# Reshaping a minibinder against a Bacteroidota lipocalin

The starting design is a 63-residue minibinder that lays its first and third helices against a lipocalin family protein from Bacteroidota. All structures and binding outcomes here are computed predictions, not laboratory measurements.

Target: MKKIIFTVFSICILFSCSNDDESTTTEFDAKQYPQKWQLIEMTGSIANVPPTRGNDMEWQEYYILQSNKTFIKSREVNSEITEATGTYKFITLSDDTYIELLYPSNNILIGNCTAEHKELIRVNTNDKLTGTWAACDGPGLFYQRIE

Starting binder: QVSELEERMLRFFERRHKRNPNGKKYARYFRKALKRRKPGDSNEVLLFFIQLRRRYRRRFRRQ

On helix 1, L5 and R8 meet the target loop around C113, while F12 and R15 reach D137. On helix 3, S42 and N43 hydrogen-bond to a charged patch formed by E100, E116 and K118, and L46, L47, F49 and I50 supply nonpolar packing. Throughout, residues numbered above 90 are the target's and the rest are the binder's.

1. N43->H/R54->Y versus the running best, initially the starting design: predicted binding is weaker. N43 hydrogen-bonds to E100 and K118 and rests on L120, while R54 sits near the similarly charged R122. Any relief of that repulsion seems insufficient, but with no reliable pose, neither substitution can be singled out.

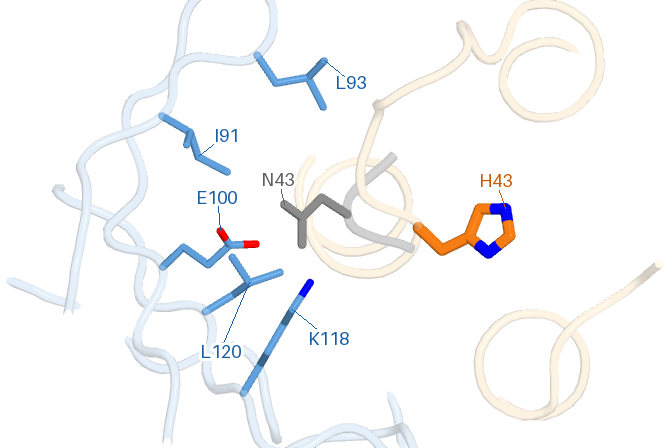
N43->H near E100, K118 and L120, with the old side chain gray, the new one orange and target residues blue. The close-ups each come from a single predicted structure, whose polar contacts are dashed; a bond that most other predictions lack is treated as absent in the text.

2. With S42->L/I50->L in place, modelled binding is weaker than for the running best. Leucine cannot reproduce serine's hydrogen bonds to E116 and K118, and it branches differently from the isoleucine lying against T132 and A135. Either could matter, and the new pose is uncertain.

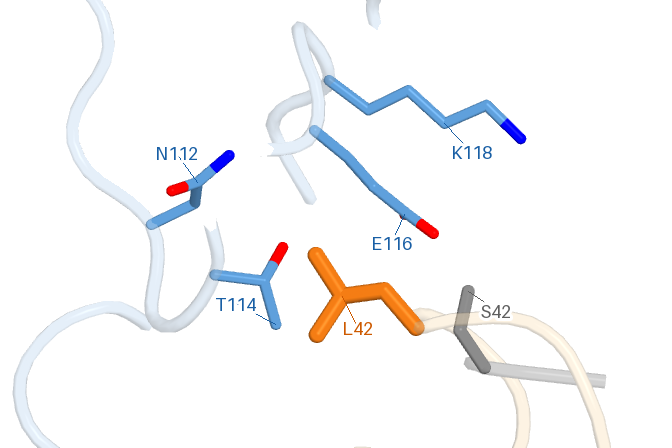
S42->L beside target T114, E116 and K118.

3. For L5->G/R15->F, the prediction is weakened binding relative to the running best. Glycine removes the side chain covering C113 and T114, and phenylalanine removes the charge paired with D137. Both are plausible costs, though the candidate cannot be placed with confidence.

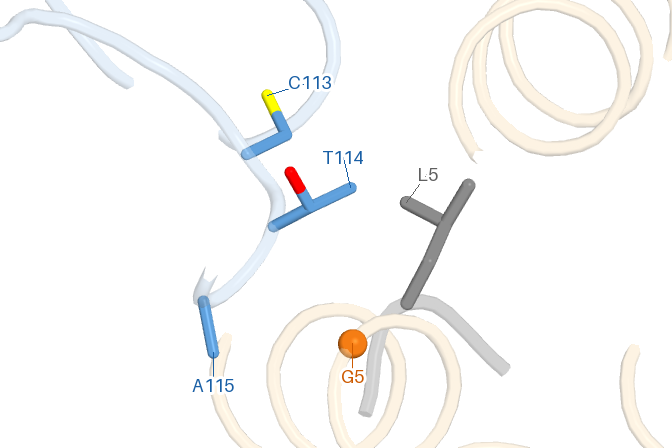
L5->G beside target C113 and T114.

4. S42->Q versus the running best: computed binding is weaker. Glutamine is polar but longer than the serine that bonds to E116 and K118. Without a dependable pose, the contacts cannot explain the loss.

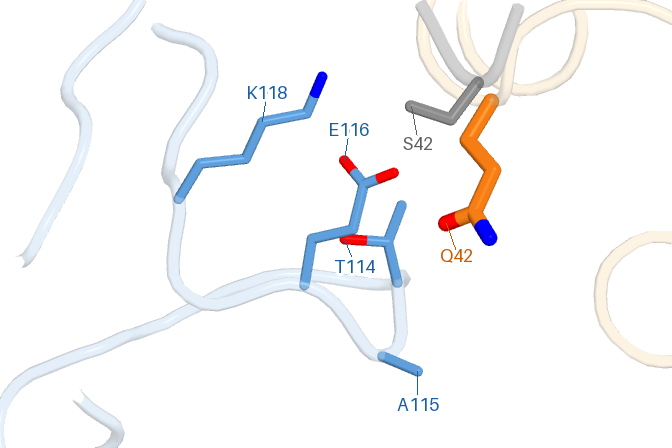
S42->Q near target T114, E116 and K118.

5. With M9->L/F12->T in place, predicted binding is stronger than for the running best. On helix 1, L9 settles against A135, where methionine had no lasting contact. T12 trades phenylalanine's packing on D137 for contact with C136, including a hydrogen bond to its backbone. R8 gains a salt bridge to D137, and R16 a bond to the A134 backbone. Together the substitutions may seat the helix better, and both are kept.

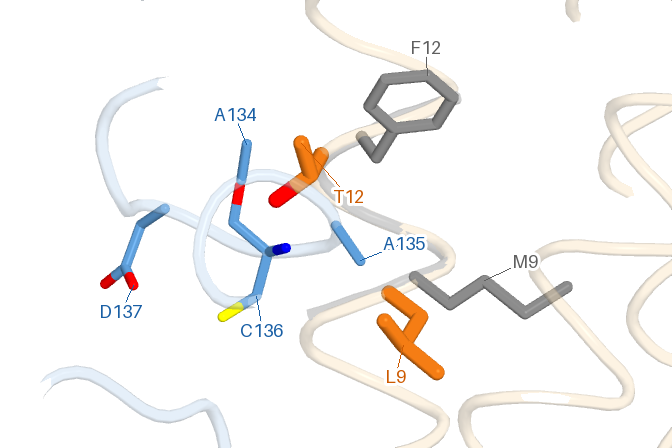
M9->L/F12->T by target A135, C136 and D137, with the old binder overlaid on the new pose.

6. For T12->S/Q51->K, the prediction is improved binding over the running best. S12 still touches C136 but hydrogen-bonds to D137, whose salt bridge passes from R8 to R15. On helix 3, K51 pairs with the acidic D96, which glutamine only grazed. Either polar match could account for the gain, and both carry forward.

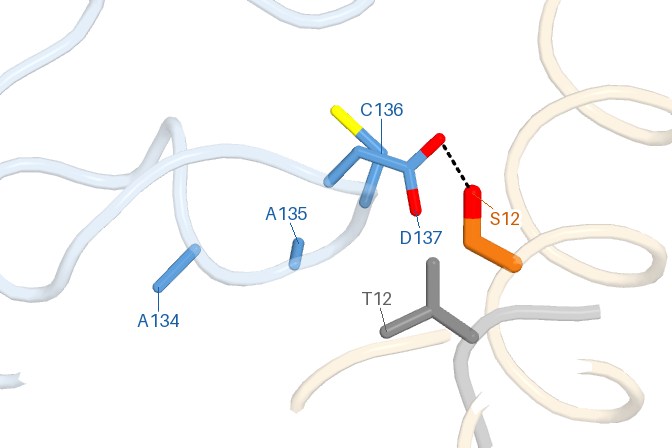
T12->S beside target C136 and D137.

7. F49->L versus the running best: modelled binding is much weaker. F49 on helix 3 now only brushes A135, and the leucine version has no trustworthy pose. So slight a contact does not explain the drop; perhaps the ring supports the binder's own fold.

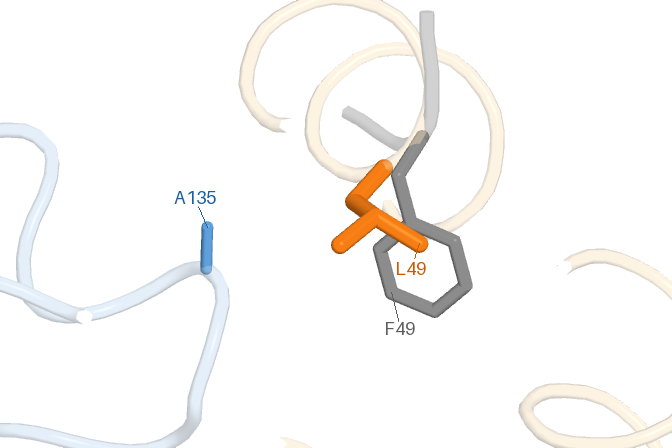
F49->L beside target A135.

8. With L5->N/I50->L in place, binding is expected to be far weaker than for the running best. A polar amide replaces the leucine on C113 and T114, while the side chain against T132 and A135 changes shape. The pose is unresolved, and the two effects cannot be separated.

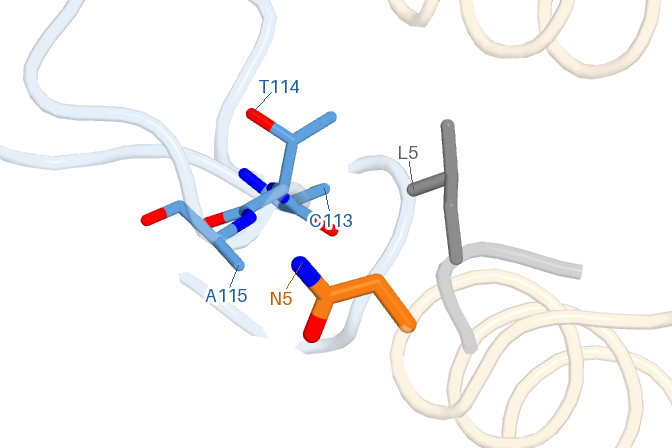
L5->N near target C113 and T114.

9. For S42->Y, the prediction is greatly weakened binding relative to the running best. A rigid aromatic ring may not fit where serine bonds to E116 and K118, although there is no reliable pose to confirm crowding.

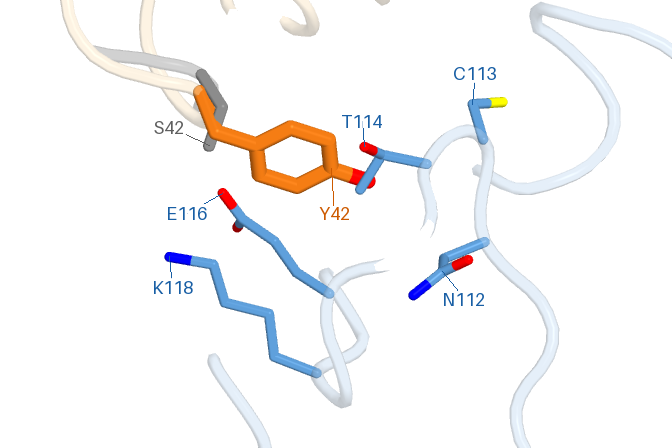
S42->Y beside target T114, E116 and K118.

10. L47->A versus the running best: predicted binding is much stronger. Leucine lies against the target strand residues L93, Y98 and L120, and alanine keeps the first two. Meanwhile N43 gains L93, and L46 gains L120 and T132, though I50 leaves A135. Less bulk probably lets the neighbors on helix 3 settle onto the strands. This candidate becomes the running best.

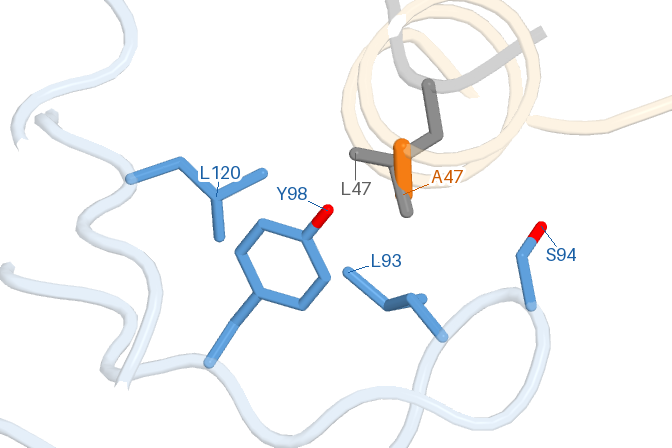
L47->A among target L93, Y98 and L120.

11. With L5->A/S42->T in place, computed binding is far weaker than for the running best. T42 preserves the bonds to E116 and K118 and adds contact with T114, but A5 loses leucine's hold on C113 and T114. That makes position 5 the likelier cause, without isolating it.

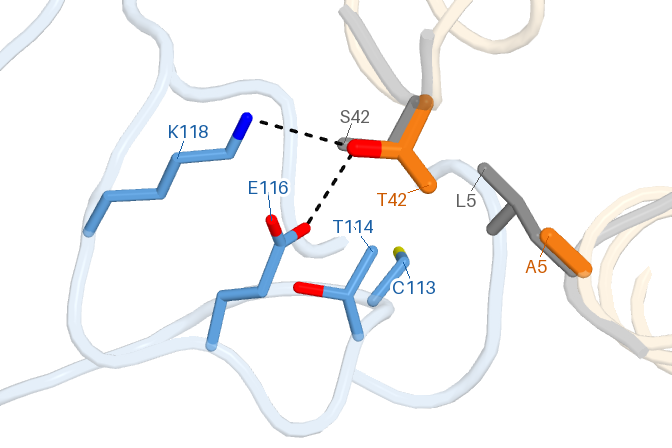
L5->A/S42->T near target C113, T114, E116 and K118.

12. For I50->V, the prediction is essentially unchanged binding, and the running best stays. Isoleucine rests on T132, whereas the shorter valine only skims Y98, R122 and T132. R53 gains a bond to the A134 backbone, which may offset the looser packing.

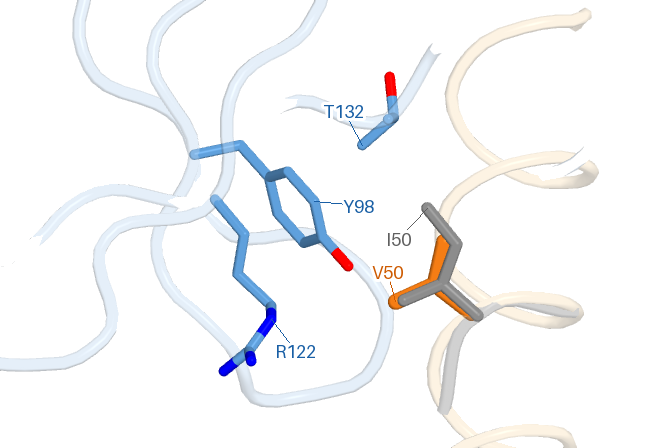
I50->V by target Y98, R122 and T132, with the old binder overlaid on the new pose.

13. D41->T/S42->Q versus the running best: modelled binding is equivalent. Position 41, in a binder loop, makes no stable target contact either way. Q42 exchanges the bonds to E116 and K118 for packing against T114, while L5 loses T114 and S12 gains a bond to the A135 backbone. These shifts appear to balance, and neither substitution is kept.

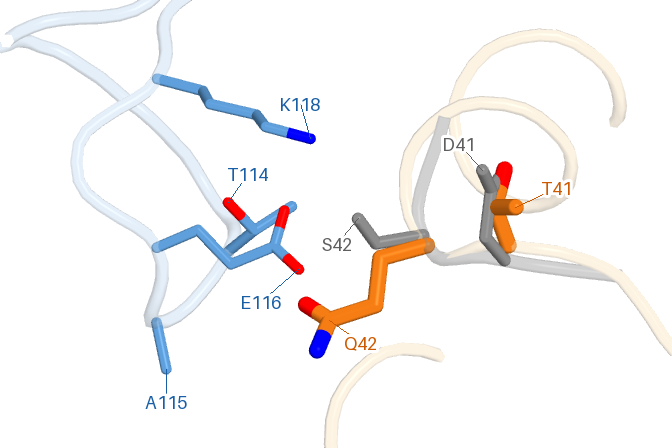
D41->T/S42->Q near target T114, E116 and K118.

14. With N22->K/N43->A in place, predicted binding is about the same as for the running best, which stands. Neither residue at position 22, on helix 2, engages the target steadily. A43 retains L120 but gives up L93 and the bonds to E100 and K118, suggesting that asparagine is dispensable in this setting.

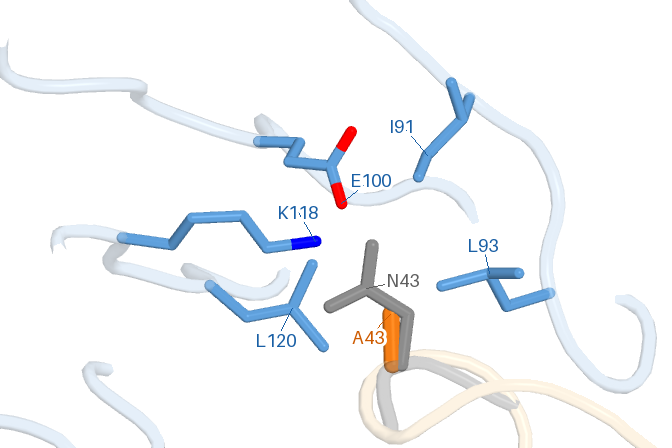
N43->A among target L93, E100, K118 and L120.

15. For S42->Q/R53->K, the prediction is binding on a par with the running best, so neither is adopted. Q42 again leans on T114 in place of serine's hydrogen bonds. K53 keeps the positive charge and lightly touches A135, and arginine's marginal contacts with A134 and A135 probably leave little to lose.

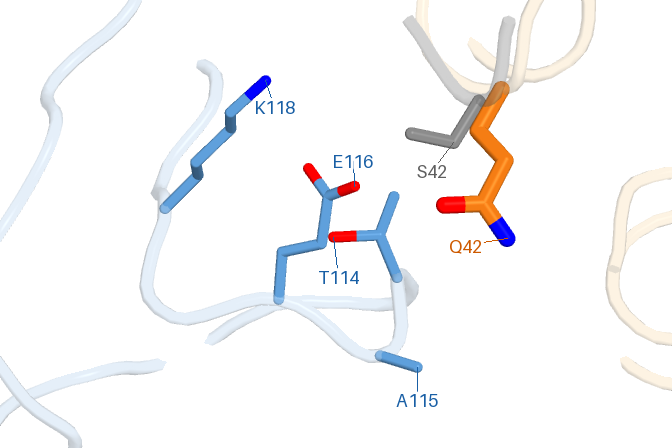
S42->Q beside target T114, E116 and K118.

16. L5->K versus the running best: computed binding is far weaker. Lysine still contacts C113 and T114 and adds a hydrogen bond to N112. However, R8 loses its bond to the C113 backbone, and both R8 and S12 stop packing against C136. The long, charged side chain seems to unseat its neighbors on helix 1.

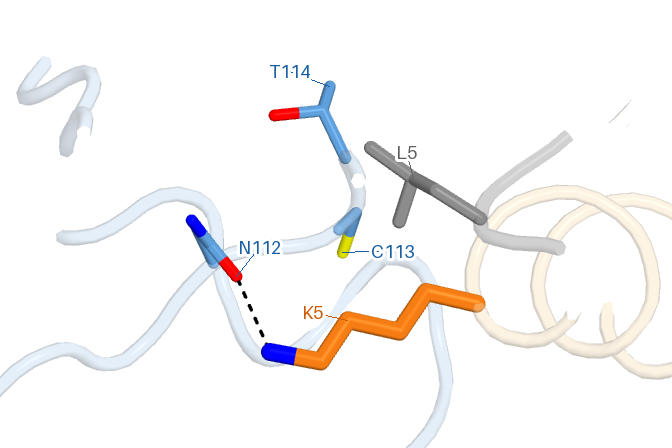
L5->K by target N112, C113 and T114, with the old binder overlaid on the new pose.

17. With S42->Q alone in place, modelled binding is about the same as for the running best, and serine stays. Packing on T114 replaces the bonds to E116 and K118, and L46 picks up C113. The same substitution is predicted to weaken the starting design, so the changes adopted since may make this position more forgiving.

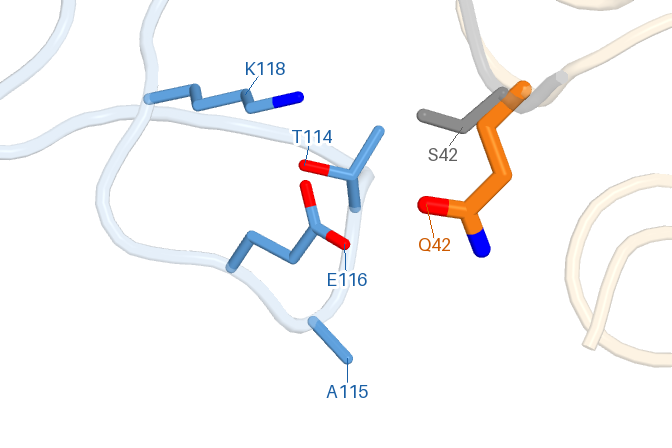
S42->Q with target T114, E116 and K118.

18. For L5->K/R8->G, the prediction is sharply weakened binding relative to the running best. K5 bonds to N112 and keeps C113 but leaves T114. Glycine forfeits arginine's grip on C113 and scarcely reaches C136, against which S12 also stops packing. The new hydrogen bonds apparently cannot repay these losses.

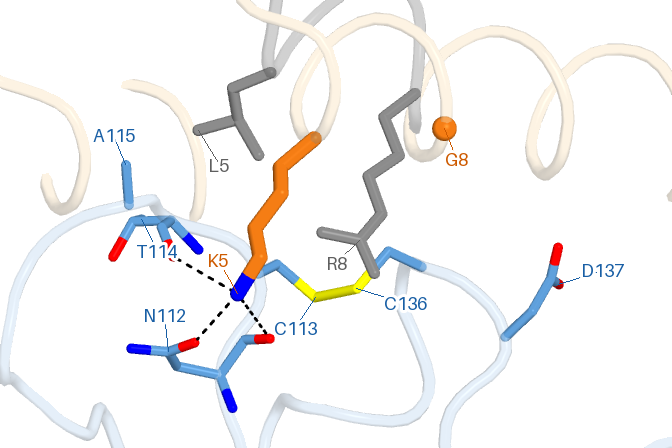
L5->K/R8->G near target N112, C113, T114 and C136.

The best design overall is candidate 10, which carries M9->L/F12->S/L47->A/Q51->K and is predicted to bind far more strongly than the start, with a confidently modelled interface.

Final binder: QVSELEERLLRSFERRHKRNPNGKKYARYFRKALKRRKPGDSNEVLAFFIKLRRRYRRRFRRQ

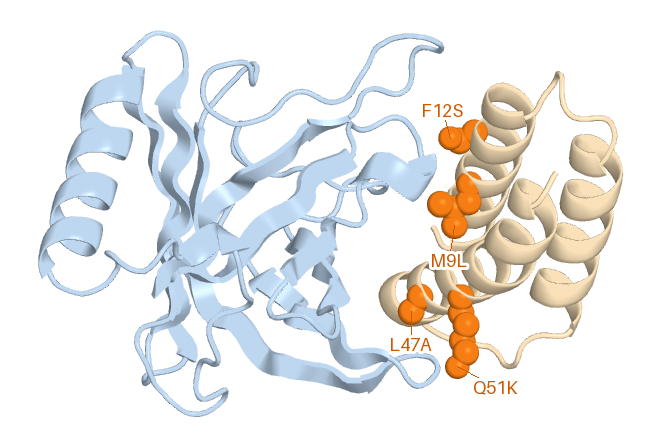
The final complex, target pale blue and binder pale orange, with side chains that differ from the start as orange spheres.

On helix 1, the predictions favor leucine at position 5 against C113 and T114, with R8 bonding to the C113 backbone. They also favor a nonpolar L9 on A135 together with a small hydroxyl side chain at position 12 beside C136. R15 complements the acidic D137, while R16 bonds to the nearby target backbone.

On helix 3, they favor alanine at position 47 against L93 and Y98, the clearest gain from a single substitution, flanked by the nonpolar L46 and I50 and with F49 retained. Serine suits position 42 beside E116 and K118. K51 is never tested alone, and in the final model it contacts S94 while R54 pairs with D96. The refined design appears to tolerate glutamine at 42, alanine at 43, valine at 50 and lysine at 53. The predictions argue against tyrosine at 42, leucine at 47 or 49, and lysine at 5; indeed, every candidate that replaces L5 is expected to bind more weakly.